Substitutions in a minibinder designed against L-ectoine synthase

A loop tryptophan was the most distinctive residue of the binding site on bacterial L-ectoine synthase, the target of this 76-residue minibinder. All structures and binding effects described here were computed, and none was measured.

Target sequence: MIVRTVDDLKGTKRDMRTRNWSSLRFLHREDGMGFTLTDTVLEAGMDQVIWYKNHLEACYCLEGEGTIEELSSGAVYELKPGTLYALNNHDRHRLRVRMRTHLICVFNPALVGGEVHDAEGSYPSA

Starting binder sequence: HHRRVTRAEVRRLIRELKRVLAKVKARGGSDNDIYRAFDLQNLIDRLEYILENGQEGTEAAQFIADYAEAVIAAFQ

A model of the two together, with the target as the first chain:
Amino acid sequence: MIVRTVDDLKGTKRDMRTRNWSSLRFLHREDGMGFTLTDTVLEAGMDQVIWYKNHLEACYCLEGEGTIEELSSGAVYELKPGTLYALNNHDRHRLRVRMRTHLICVFNPALVGGEVHDAEGSYPSA
Amino acid sequence: HHRRVTRAEVRRLIRELKRVLAKVKARGGSDNDIYRAFDLQNLIDRLEYILENGQEGTEAAQFIADYAEAVIAAFQ
């Protein structure tokens, strides 16, 4: 059984953060659940194009306000408390948030903690 | 048990990654170059957060610095 708190993750290899966002990874591949779950915060005014080539992702919005754009179609969806989006085709998307937005995200397959790029600078394909 | 990265080391890594990023952008807009530029910018942003917030002593900083070294070496 695994039990972790937000404070257990801060400052560790599971703490991914920039000025504009943070992602606390509660589960990595080594934890044996088959998926990664994150506590993710997007800071107000964050506007980024994102694409996870090797993982499916689903995110549930707990708080905040913004949009998600599907770049293949140009379709734009509202992101608000109670919204879930699922990138079931490895969808390239754009997130824009007007206020601090809190998401719970799941990745399948699990992310590898301590990723090491190959000599060409690529992420591992699995 | 992790080593503490220095502010000078983080600044060097940012400088080198910016040089790599410029090379990637100069090659043009293939899909692979677009992904590499996005990933390089994110790595730079993570290192800048470390400097701005005094996070050099964290395990996160060690992992990011080691990853940045590997990325820089791959472009040598």

In the starting model, binder helix 2 placed Y35 against that tryptophan, target W51, while binder E52 formed a salt bridge with target R19. Helix 3 hydrogen-bonded to the backbone of target G11. Each round altered the parent sequence, meaning the best binder so far, and was compared with it.

Round 1. R46Q replaced a helix 2 arginine that only grazed target M16, R17 and T18. The result was a predicted gain, and R46Q was carried forward. Q46 rested against target W21, and binder F63 and I64 gained contact with target M16. A shorter, neutral side chain probably fitted more easily near the positive target R17.

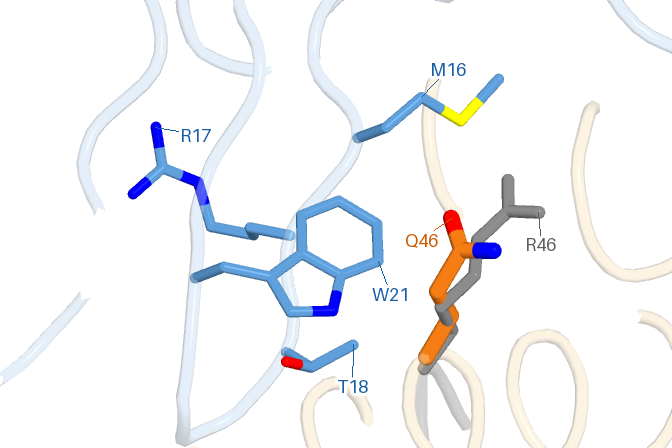
R46Q beside target M16, R17, T18 and W21, with the old side chain gray, the new one orange and target residues blue. Here and below, any dashes link polar atoms that lie close in one sampled model; some don't hold up in repeat predictions, and the text doesn't count them.

Round 2. Q46T+Y49A changed the glutamine touching target W21 and the helix 2 tyrosine lying against target R17 and T18. The calculation strongly disfavored the pair, and the parent sequence stood. No reliable bound arrangement emerged. Removing the tyrosine ring may have cost important packing, although the two effects were not separated.

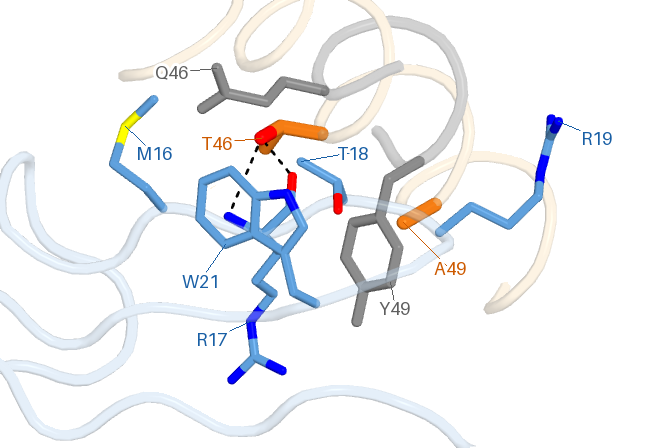
Q46T+Y49A with target M16, R17, T18, R19 and W21.

Round 3. Q46H+Y67Q altered the same glutamine and a helix 3 tyrosine that contacted target G114 and E115. This variant was expected to be a weaker binder and was dropped. H46 met target M16 and R17 instead of W21, Q67 touched target G114 and H117, and binder F63 lost target M16. The rigid histidine ring may have disturbed packing around that methionine.

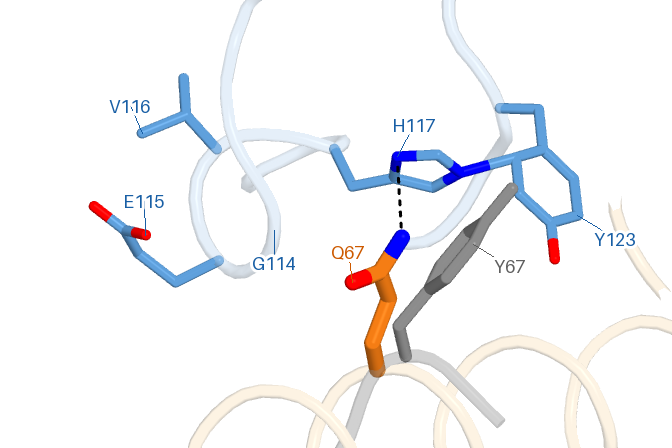
Y67Q near target G114, E115, V116 and H117.

Round 4. F38M+A60W replaced a helix 2 phenylalanine resting on target V49 and I50, and a helix 3 alanine whose backbone hydrogen-bonded to target G11. A large predicted loss followed, and neither was kept. M38 touched target I50 and W51. W60 retained the hydrogen bond and reached target T12, D15 and R17, but binder E59 lost its contacts with target K13. The bulky indole possibly displaced its neighbor.

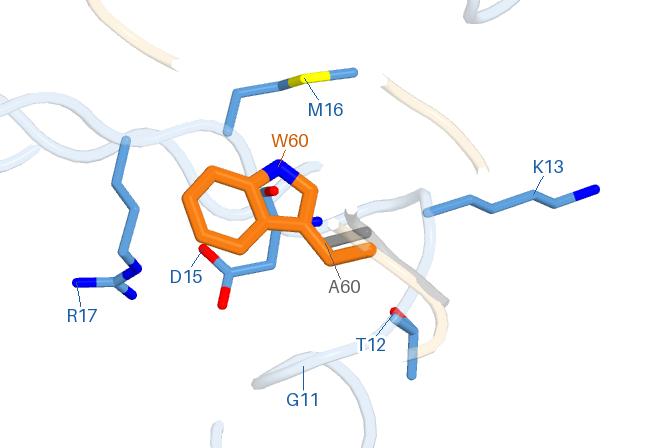
A60W among target G11, T12, K13, D15 and R17.

Round 5. F38I+E59Y changed that phenylalanine and a helix 3 glutamate that touched target T12 and K13 and hydrogen-bonded to the backbone of target G11 and K13. The pair was disfavored by the calculation and set aside. I38 contacted only target W51, and Y59 kept only the backbone bond to target G11. Reduced packing at either position could have been responsible.

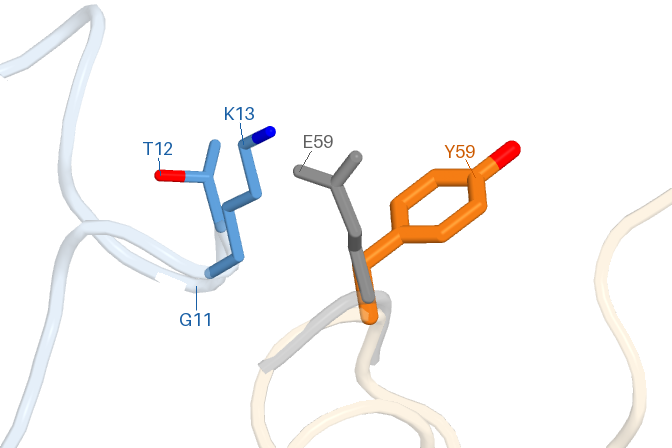
E59Y beside target G11, T12 and K13.

Round 6. I50R+Y67Q replaced a helix 2 isoleucine with no persistent target contact and the tyrosine against target G114 and E115. Expected to be a stronger binder, the variant became the parent sequence. R50 formed a salt bridge with target D15, hydrogen-bonded to its backbone, and lay against target R17 despite their like charges. Q67 made little contact, while binder V71 gained target V116 amid other shifts. The salt bridge was a plausible source of the gain, but neither substitution was tested alone.

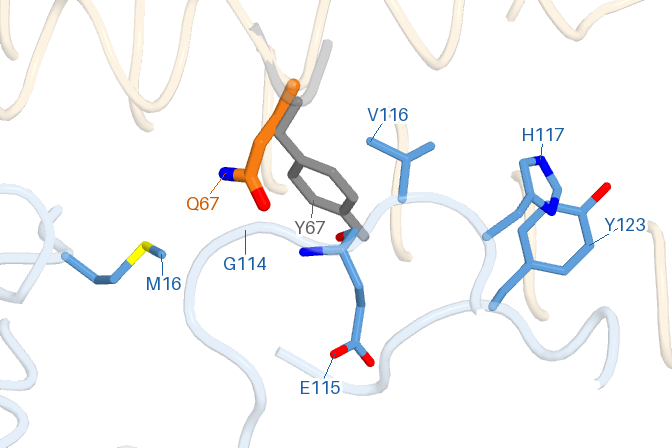
Y67Q with target M16, G114, E115, V116 and H117.

Round 7. A60I enlarged the alanine that sat against target G11 and T12. It produced a large predicted loss and was rejected. I60 touched target G11, T12 and K13, but binder positions 59 and 60 both lost their backbone hydrogen bonds to target G11. The larger side chain probably kept helix 3 from seating closely on this loop.

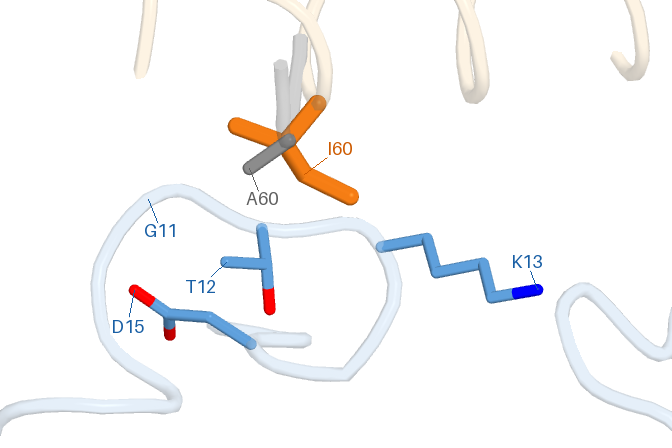
A60I near target G11, T12, K13 and D15.

Round 8. Q46V+A60Y changed the glutamine, by then resting on target M16, and the alanine at target G11 and T12. The variant was expected to be a much weaker binder, so the parent sequence remained. It could not be placed on the target with confidence. Crowding at position 60 would fit rounds 4 and 7, although the valine may also have contributed.

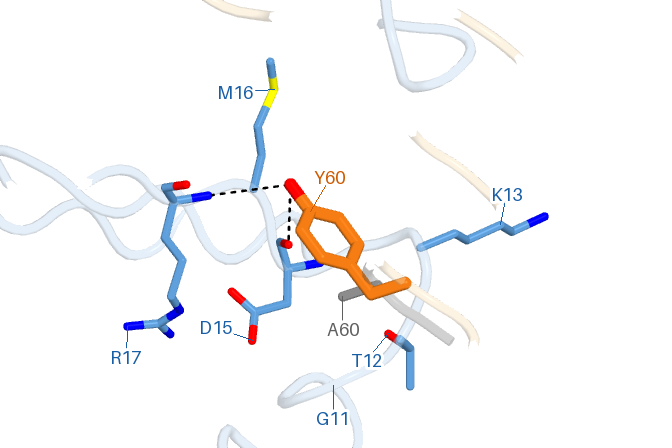
A60Y with target G11, T12, K13, D15, M16 and R17.

Round 9. R36E reversed the charge of a helix 2 residue that had no lasting contact with the target. Predicted binding was essentially unchanged, and the arginine stayed. E36 reached target Y123, while binder A60 lost target T12. The position appeared to be peripheral and tolerant of either charge.

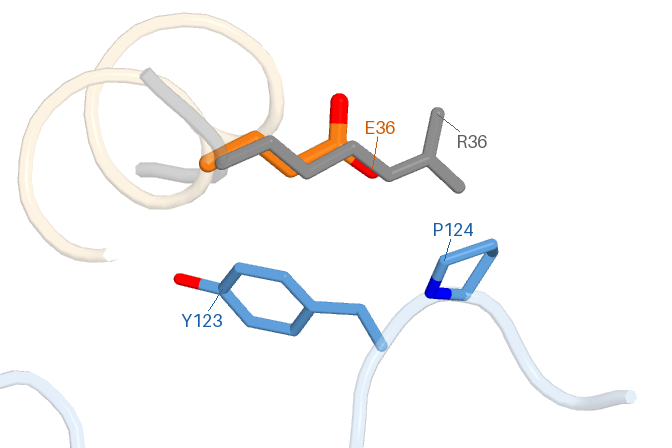
R36E beside target Y123 and P124.

Round 10. Y49D put aspartate in place of the tyrosine lying against target R17 and T18. It was heavily disfavored by the calculation and discarded. D49 still touched both residues, but binder Q46 lost target M16, binder A60 lost target T12, and binder E59 lost its backbone bond to target G11. The broad ring probably supported the surrounding interface in a way that a small acid could not, even beside an arginine.

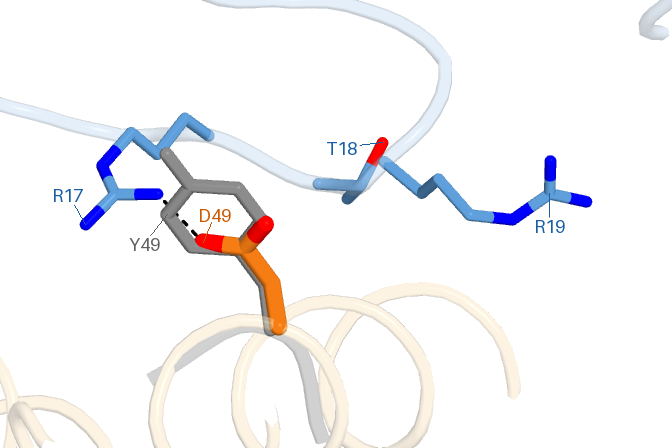
Y49D with target R17, T18 and R19.

Round 11. Q46R restored the starting arginine where glutamine contacted target M16. The outcome was a predicted loss, and glutamine was retained. R46 only brushed target M16, R17 and T18, binder R50 lost its packing against target R17, and binder E59 lost its bond to target G11. In agreement with round 1, a long cation seemed poorly suited to this spot.

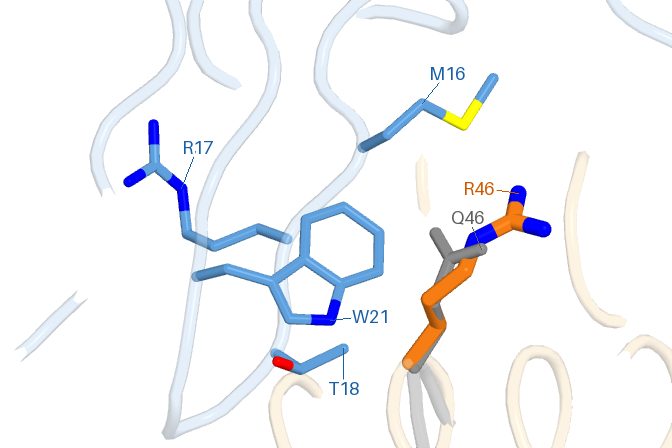
Q46R near target M16, R17, T18 and W21.

Round 12. D39I+A73R replaced a helix 2 aspartate that skimmed target Y123 and a helix 3 alanine without persistent target contact. The calculation favored the pair, and both entered the parent sequence. I39 settled against target A119, R73 made no regular contact, and binder A60 lost target T12. Exchanging an acid for a nonpolar side chain near the target's acidic helix may have helped, although an indirect effect of R73 could not be excluded.

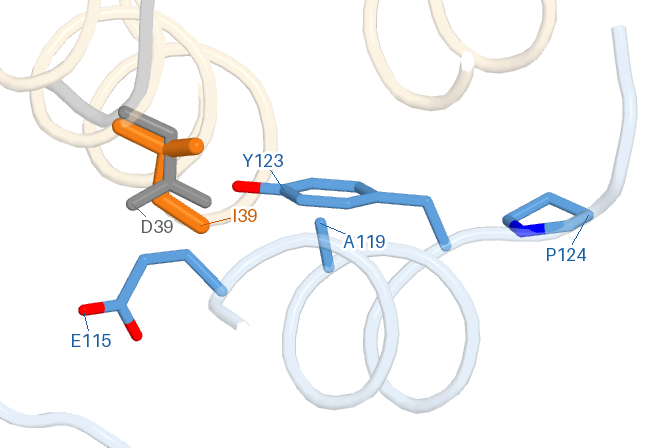
D39I among target E115, A119, Y123 and P124.

Round 13. D31E lengthened a helix 2 aspartate that rested against target W51. The calculation showed no clear preference, and the aspartate was kept. E31 touched the same tryptophan, suggesting that either acid could supply this contact.

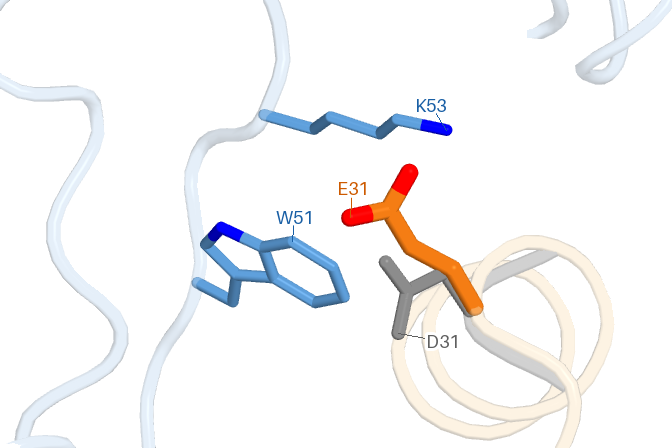
D31E beside target W51 and K53.

Round 14. Y49R+F63I replaced the tyrosine on target R17 and T18 and a helix 3 phenylalanine that contacted target K13, M16, G113 and G114. The predicted loss was large, and neither was adopted. No dependable model of the complex resulted. Removing two aromatic rings probably stripped packing from both helices, but their separate shares remained unknown.

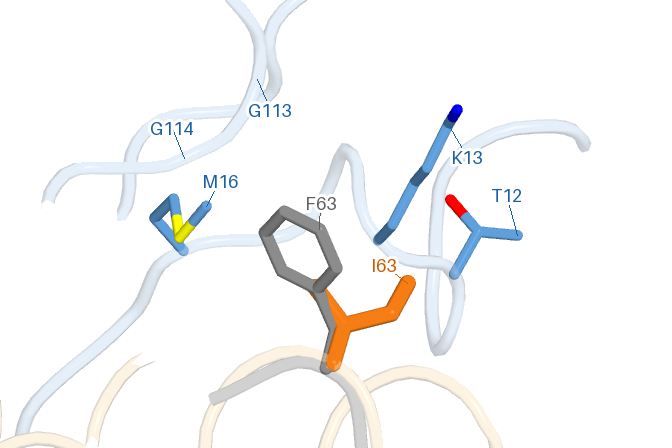
F63I, overlaid on the pose of the parent sequence, with target T12, K13, M16, G113 and G114.

Round 15. N42D+Q46H changed a helix 2 asparagine that scarcely reached target W21 and the glutamine touching target M16 and W21. This variant was expected to be a far weaker binder and was not carried forward. D42 remained marginal, while H46 kept both contacts and added target R17 and T18, including a hydrogen bond to the R17 backbone. Binder D31 lost target W51, and binder Q67 lost target G114. These mixed changes did not readily explain so large an effect.

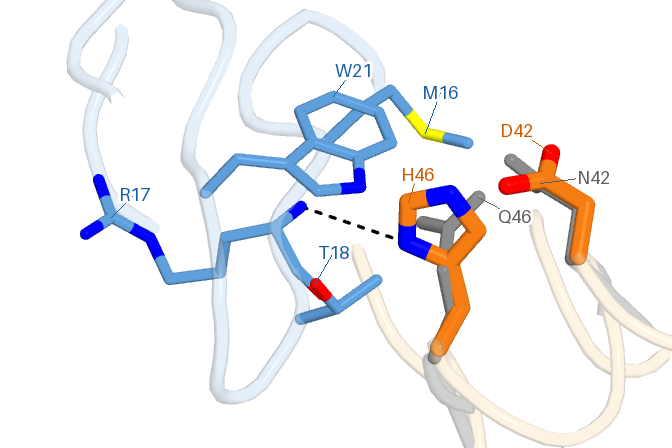
N42D+Q46H with target M16, R17, T18 and W21.

Round 16. V71I enlarged a helix 3 valine that lay against target V116. Neither a clear gain nor a clear loss was predicted, so the valine remained. I71 kept that contact, and binder F38, I39 and A74 newly touched target Y52, V116 and E120, respectively. Either branched side chain apparently sufficed.

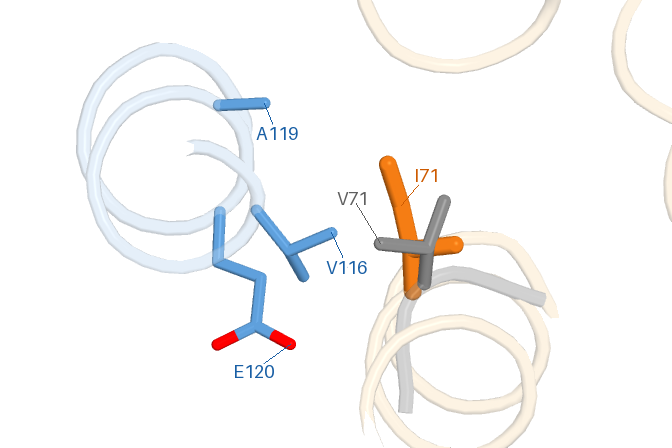
V71I near target V116, A119 and E120.

The best design overall came from round 12 and carried D39I+Q46 in place of R46, together with I50R+Y67Q+A73R. Its interface was modelled with confidence, and it was expected to be a much stronger binder than the starting design.

Final binder sequence: HHRRVTRAEVRRLIRELKRVLAKVKARGGSDNDIYRAFILQNLIDQLEYRLENGQEGTEAAQFIADQAEAVIRAFQ

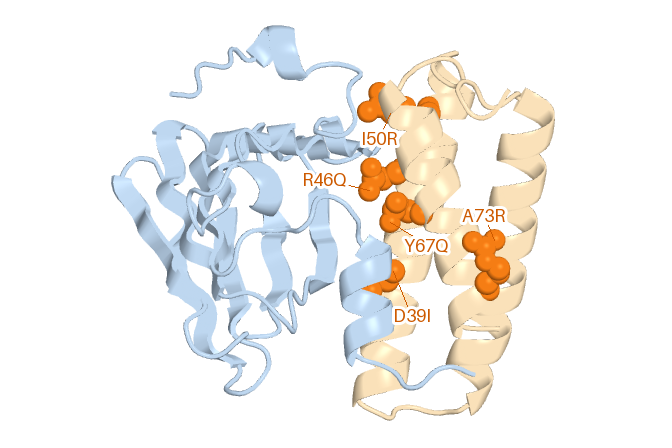
The final complex, with the target pale blue, the binder pale orange and side chains that differ from the start as orange spheres.

Overall, the predictions favored a binder fitted closely to the target stretch from G11 to W21. On helix 2, this meant neutral Q46 against target M16 and W21, and aromatic Y49 across target R17 and T18. On helix 3, it meant a small residue, A60, with its backbone bonded to target G11. Single substitutions supported these three preferences. The favored design also paired binder R50 with target D15 and set nonpolar F38, I39 and F63 against target I50, A119 and M16, respectively, although those positions were varied only in pairs. Binder Y35 on target W51 and the salt bridge from binder E52 to target R19 persisted untested, while binder positions 31, 36 and 71 tolerated the changes tried. The predictions disfavored bulk at binder position 60, loss of the ring at 49 and arginine at 46, and added contacts alone were no assurance of a predicted gain.